The binder covered a patch on the FAD-binding PCMH-type domain of UDP-N-acetylenolpyruvoylglucosamine reductase from Geobacter metallireducens, where an exposed strand lay beside a helix. All structures and binding outcomes described here came from computation, and none was measured.

Target sequence: KVGGAADFFVTPADRDDLTALLALLAETGTPYLVVGGGYNLLVRDGGIRGVVISLARLDEMTLLAGERVMAGAGVTNRQFVQLLRDRGLGGLEFLCGIPGTVGGALAMNAGAHGGAVVDRVEELLTIRDGEMLQTGRDGLDYGYRFLRLAPGEIIVGATFRLDPA

Starting 82-residue minibinder: MEEDVELEDLSDEELEKIVFMYKIAVREGAKGIKVENEYFTMERDGDIVYLRNRSGKVLLTIDASVDLEEFRRELEERRRRR

Folding the sequences together gives this model.
């Protein structure tokens, strides 16, 4: 019994699966926590009767015009940095030294000398109350090692603005 | 090797957990979701739901159109078999 083990571990295949899952959990009053995508850990004494949701399969990366890339929360930092390097897009090289996923990095506003990941966000994509939301960087409440989300808000991805080669 | 739990040996609690896993797997809009607990993995591939033990043995294959009450009855029948 590893501290905080859940009754169920659920991996949605895509955003539609995630939306369906969250609707069910709300209907049943089932507590949950999310890993790999805006991680809010709540550990309760006496075990957890609920669901851990993995966003590992929300791992799309899409190149956009103007040195922008959309990355899903489940994209690993390693995969993301590799894509950016392959395309000559700069500004997030420090992620190569940060384990985990883009979602996790966003949730903590991870950074290293000279930069932090939310500095490069053009739009953050989240789910709250069954609704997909897009929030521009000017609307985000973030700072050193934090990104403040509304209660129950889950990061599912972001569009990043990078530097040209 | 830790012994796998077979359908014939399910406690009432284990049975209810599998029923909940099925409720997740067949939720409208889901199509490829994977649900795991301590002893079992339930995985949906289109219209087919697979229930596996920890070693990967398929214990049950069922069409996702089977409703929750019918699924429960199927588990209860498997629990009574020898």
């Amino acid at each position: 019994k590893v501290g905080g083990a859940a009754d169920f571990f659920v991996t949605p295949a895509d955003r539609d699966d995630l939306t369906a899952l969250l609707a069910l959990l709300a209907e049943t009053g089932t507590p949950y926590l999310v890993v790999g995508g805006g991680y809010n850990l709540l550990v309760r004494d006496g075990g957890i009767r609920g669901v851990v949701i993995s966003l590992a399969r929300l791992d799309e990366m899409t190149l956009l015009a103007g040195e922008r890339v959309m990355a899903g929360a489940g994209v690993t930092n390693r995969q993301f940095v590799q894509l950016l390097r392959d395309r000559g897009l700069g500004g997030l090289e420090f992620l190569c030294g940060i384990p985990g996923t883009v979602g996790g990095a966003l949730a903590m506003n991870a950074g290293a000398h000279g930069g932090a990941v939310v500095d490069r966000v053009e739009e953050l994509l989240t789910i709250r109350d069954g609704e997909m939301l897009q929030t521009g960087r000017d609307g985000l409440d973030y700072g050193y090692r934090f990104l403040r989300l509304a209660p129950g808000e889950i990061i599912v991805g972001a569009t990043f603005r990078l530097d040209p080669a | 090797m830790e012994e796998d739990v077979e359908l014939e040996d399910l406690s009432d609690e284990e049975l209810e957990k599998i029923v909940f896993m099925y409720k997740i797997a067949v939720r409208e809009g889901a199509k490829g979701i994977k649900v795991e607990n301590e002893y079992f993995t339930m995985e949906r591939d289109g219209d087919i739901v697979y229930l596996r033990n920890r070693s990967g043995k398929v214990l049950l294959t069922i069409d996702a159109s089977v409703d929750l009450e019918e699924f429960r009855r199927e588990l209860e029948e498997r629990r009574r078999r020898r």

The target's strand ran from Phe8 to Pro12, and its helix presented Asp17, Ala20, Leu21, Ala23, Leu24 and Glu27. The binder met this surface with its first helix, the following loop and its first strand, which paired with the target's through backbone hydrogen bonds. Each mutant was compared with its parent, the best design up to that point.

## Binder positions 20 and 33

F20L/I33H was predicted to bind far worse. In the parent, Phe20 lay against target Phe8, and Ile33 against target Val10, Pro12 and Leu21. The mutant could not be placed reliably, so its contacts were unknown, although a polar histidine seemed ill suited to that hydrophobic patch.

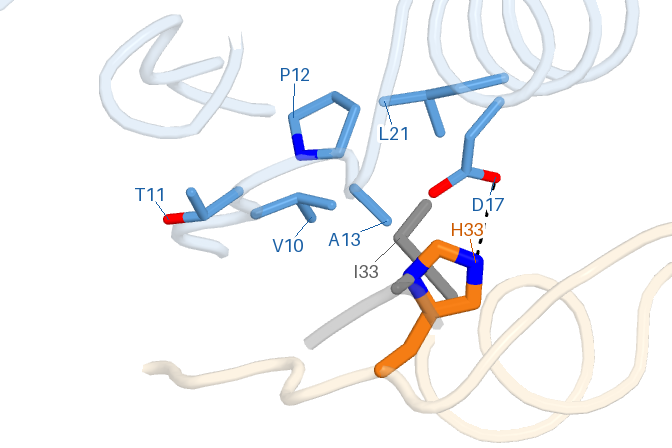
I33H, with the old side chain in gray, the new in orange, and target Val10, Pro12 and Leu21 among the residues in blue. Throughout, dashed lines are the polar contacts of just the one model drawn; the description keeps to bonds found in a majority of the models.

## Binder positions 17 and 23

K17R/K23I was expected to reduce affinity. Arg17 still rested on target Phe8 and Ile23 on target Leu24, as the lysines had, leaving the decline unexplained.

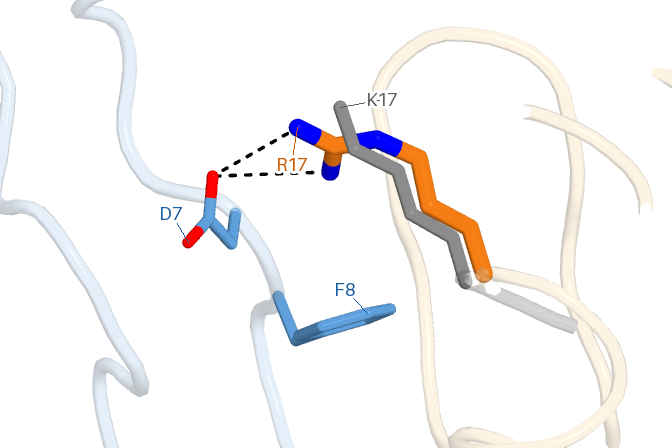
K17R with target Asp7 and Phe8.

## Binder positions 28 and 33

Much worse binding was predicted for E28H/I33F. His28, like the glutamate, only grazed target Ala20. Phe33 lost isoleucine's packing on target Val10, Pro12 and Leu21, and the backbone of binder Lys31 let go of target Asp17. The ring may have been too bulky for the site.

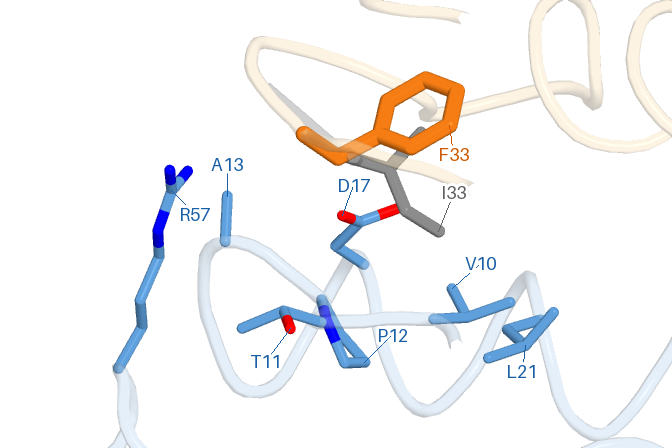
I33F with target residues including Val10, Pro12, Asp17 and Leu21.

## Binder positions 31 and 61

K31R/T61I was predicted to bind worse. Arg31 kept the backbone hydrogen bond to target Asp17, and position 61 made no lasting contact before or after. The contacts offered no explanation.

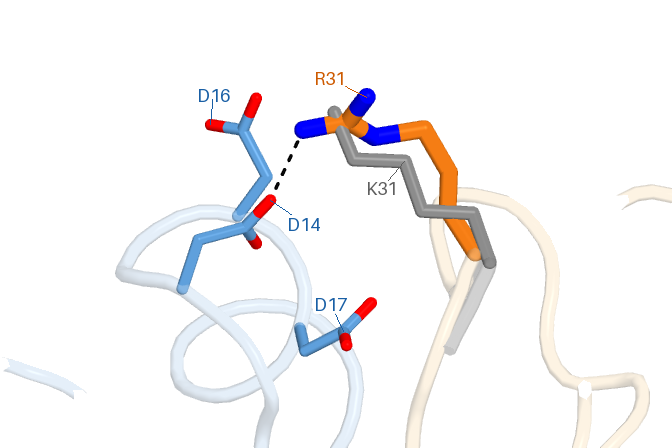
K31R with target Asp14, Asp16 and Asp17.

## Binder positions 27 and 74

R27Y/E74I was expected to enhance affinity and became the parent. Tyr27 covered target Ala20, Ala23 and Leu24 as arginine had, exchanging a salt bridge with target Glu27 for a hydrogen bond. Binder Ile33 gained packing on target Asp17 but lost Val10, and position 74 stayed clear of the target. A ring plausibly suited this nonpolar helix face, though neither swap was tested alone.

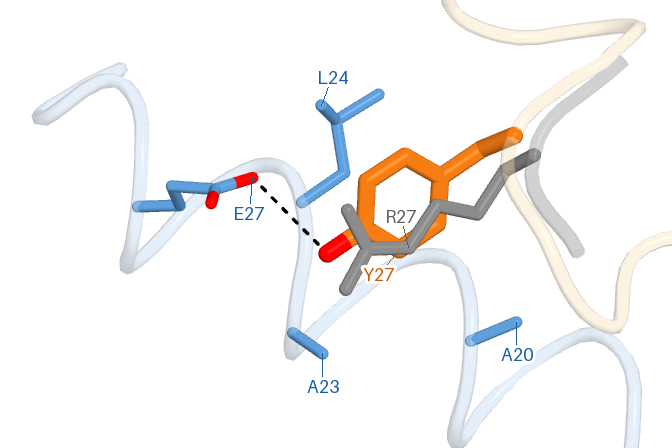
R27Y with target Ala20, Ala23, Leu24 and Glu27.

## Binder positions 27 and 34

For Y27L/K34Y, the prediction was worse binding. Leu27 touched target Ala20, Leu21 and Leu24 but gave up Ala23 and the bond to Glu27. Tyr34 kept the backbone pairing with target Thr11 and added packing there. Leucine's shorter reach may have outweighed that gain.

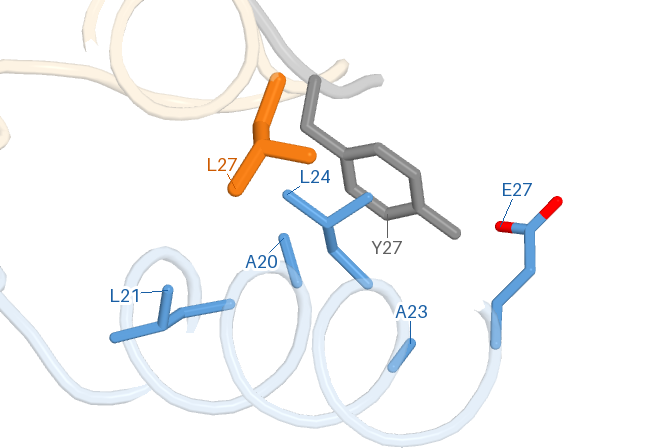
Y27L with target Ala20, Leu21, Ala23, Leu24 and Glu27.

## Binder positions 28 and 37

E28L/N37S was expected to reduce affinity sharply. Leu28 pressed on target Ala20 and Leu21, where glutamate had scarcely reached, and Ser37 retained asparagine's contact with target Phe8. Two salt bridges appeared elsewhere, but binder Tyr27 lost target Ala23 and Glu27, and binder Lys31 lost its bond to target Asp17. The leucine may have displaced the loop.

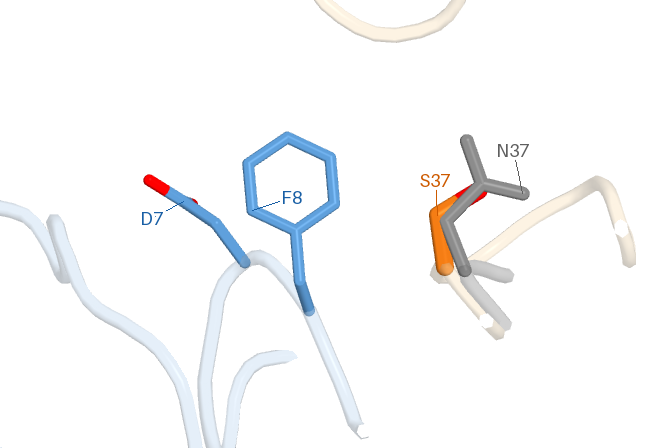
N37S with target Asp7 and Phe8.

## Binder positions 17 and 36

K17E/E36Y was predicted to bind far worse. Glu17 stayed on target Phe8 and Tyr36 preserved the pairing and packing with target Phe9, while binder Ile33 slipped off target Pro12. A new negative charge near target Asp7 could have contributed.

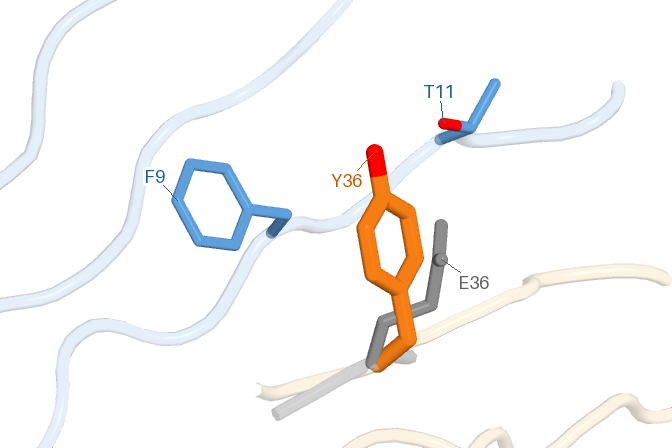
E36Y with target Phe9 and Thr11.

## Binder positions 34 and 36

Reduced affinity was expected for K34L/E36H. Leu34 removed a positive charge from beside target Arg57, and both new residues maintained the strand pairing, with target Thr11 and Phe9 respectively. Nothing in these contacts accounted for the loss.

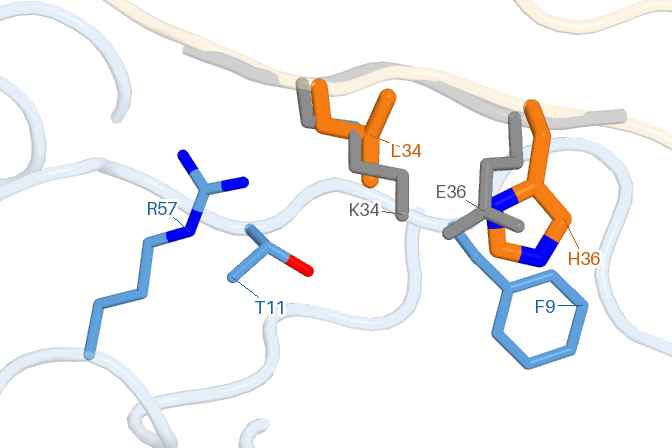
K34L/E36H with target Phe9, Thr11 and Arg57.

## Binder positions 17 and 36 revisited

K17F/E36F was predicted to bind much worse. The rings met the same partners as their predecessors, target Phe8 and Phe9, while binder Ile33 lost target Pro12 and binder Asn37 lost Phe8. All three mutants with a ring at 36 fell behind, hinting at a preference for glutamate, though each carried a second swap.

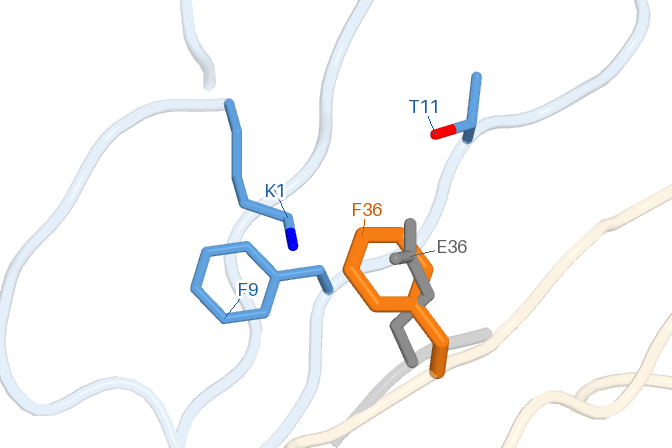
E36F with target Lys1, Phe9 and Thr11.

## Binder positions 17 and 32

A large reduction in affinity was expected from K17L/G32I. Leu17 remained on target Phe8. Ile32 kept glycine's backbone bond to target Asp17, but not that to Arg57, and packed on Val10 and Pro12, while binder Ile33 lost its contacts with Asp17. The added side chain apparently crowded its neighbour's site.

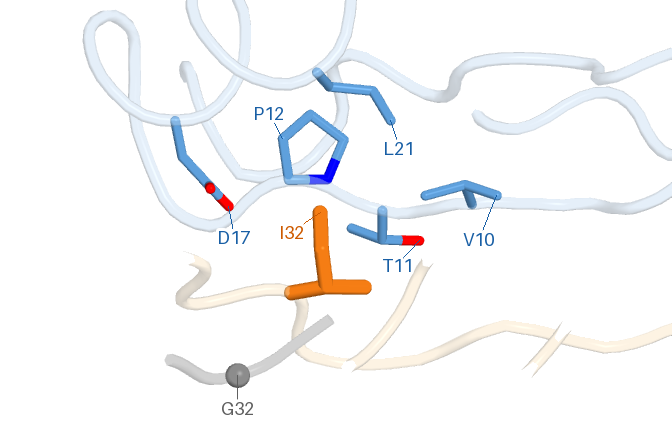
G32I, with the old binder laid onto the new pose, beside target Val10, Pro12, Asp17 and Leu21.

## Binder positions 31 and 34

K31R/K34T was predicted to bind better, and both swaps were carried forward. Arg31 held the same backbone bond to target Asp17. Thr34 stayed paired with target Thr11 and hydrogen-bonded to Arg57, which lysine's charge would have repelled, while binder Ile33 picked up target Val10 and Leu21. Since K31R had also appeared in a losing mutant, the strand-favoring threonine was the likelier, though unproven, contributor.

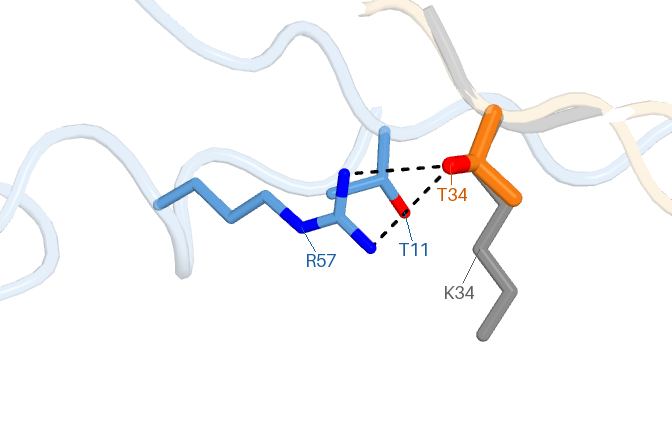
K34T with target Thr11 and Arg57.

## Binder positions 30 and 34

A30L/T34N was expected to reduce affinity greatly. Leu30 packed on target Asp17 and Ala20, which alanine had only brushed. Asn34 kept the pairing with target Thr11 but lost the bond to Arg57; binder Tyr27 also lost target Ala23, and binder Val35 lost target Phe8. Asparagine's lower strand propensity may have played a part.

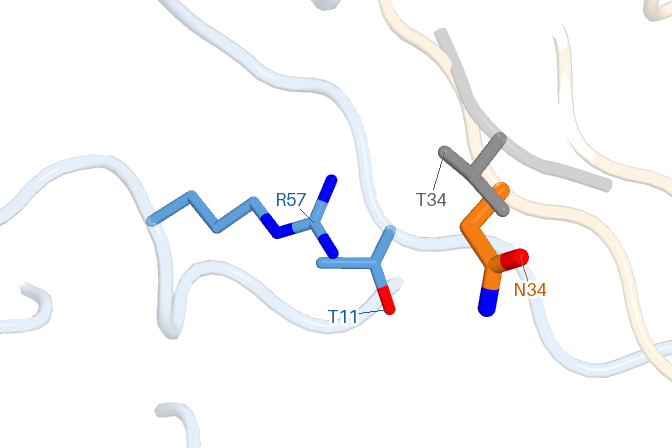
T34N with target Thr11 and Arg57.

## Binder positions 17 and 29

With K17R/G29A, far worse binding was predicted. Arg17 lay on target Phe8 as lysine had. Glycine had skimmed target Asp16, Asp17 and Ala20, whereas Ala29 skimmed only Asp17, and binder Ile33 lost target Leu21 and its backbone bond to Asp17. The loop may have needed glycine's flexibility, although K17R had now featured in two losses.

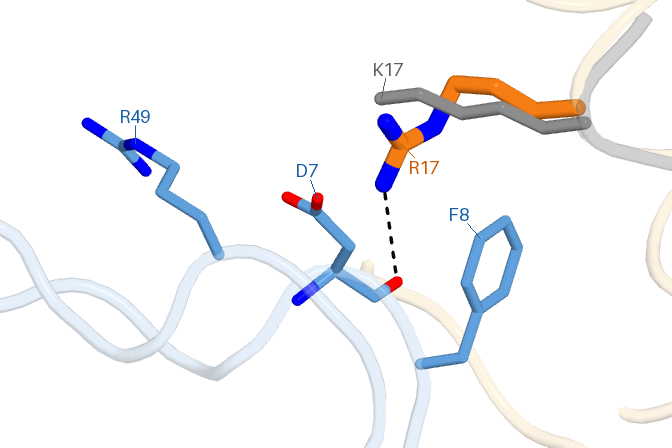
K17R with target Asp7, Phe8 and Arg49.

## Binder positions 30 and 37

A30I/N37W was expected to enhance affinity and was retained. Ile30 turned alanine's glancing contact into packing on target Asp17, Ala20 and Leu21, and Trp37 extended asparagine's contact with target Phe8 to Asp7. Binder Lys17 formed a salt bridge with Asp7, and binder Gly32 paired with the backbone of target Ala13. Hydrogen bonds from the binder to target Glu27 and Arg57, and from binder Ile33 to target Asp17, were lost. Broader packing at both ends of the strand probably compensated, but the swaps could not be credited separately.

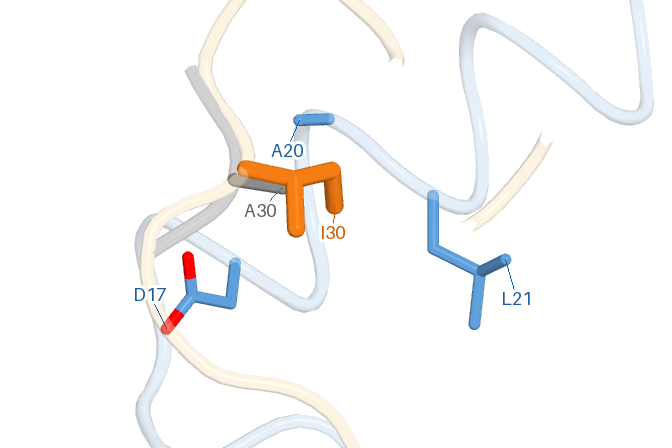
A30I with target Asp17, Ala20 and Leu21.

## What the target favored

The best design, R27Y/A30I/K31R/K34T/N37W/E74I, had a confidently modelled interface and was predicted to bind far better than the starting binder.

Final sequence: MEEDVELEDLSDEELEKIVFMYKIAVYEGIRGITVEWEYFTMERDGDIVYLRNRSGKVLLTIDASVDLEEFRRILEERRRRR

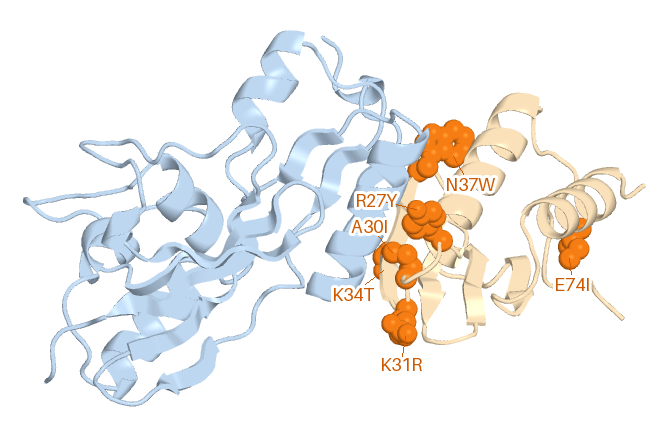
The final complex, with the target in pale blue, the binder in pale orange and side chains differing from the start as orange spheres.

The predictions favored a paired strand flanked by hydrophobic packing. Binder Gly32, Thr34 and Glu36 bonded to the backbone of target Ala13, Thr11 and Phe9, while binder Ile33 and Val35 supplied branched side chains for the surface formed by target Phe8, Val10, Pro12 and Leu21. Binder Phe20, Met21 and Trp37 gathered around target Phe8, with Lys17 offering a positive charge to target Asp7. The target's helix was best covered by an aromatic residue at binder position 27 and isoleucines at 24 and 30, with the backbone at 31 and 32 holding target Asp17.

Because swaps came in pairs, the cautions were tentative. The predictions disfavored rings at binder positions 33 and 36 and the replacements tried for Lys17, Glu28, Gly29 and Gly32. Added hydrophobic contact was not enough in itself, as it repeatedly accompanied worse predicted binding when neighbouring residues lost their hold on the target.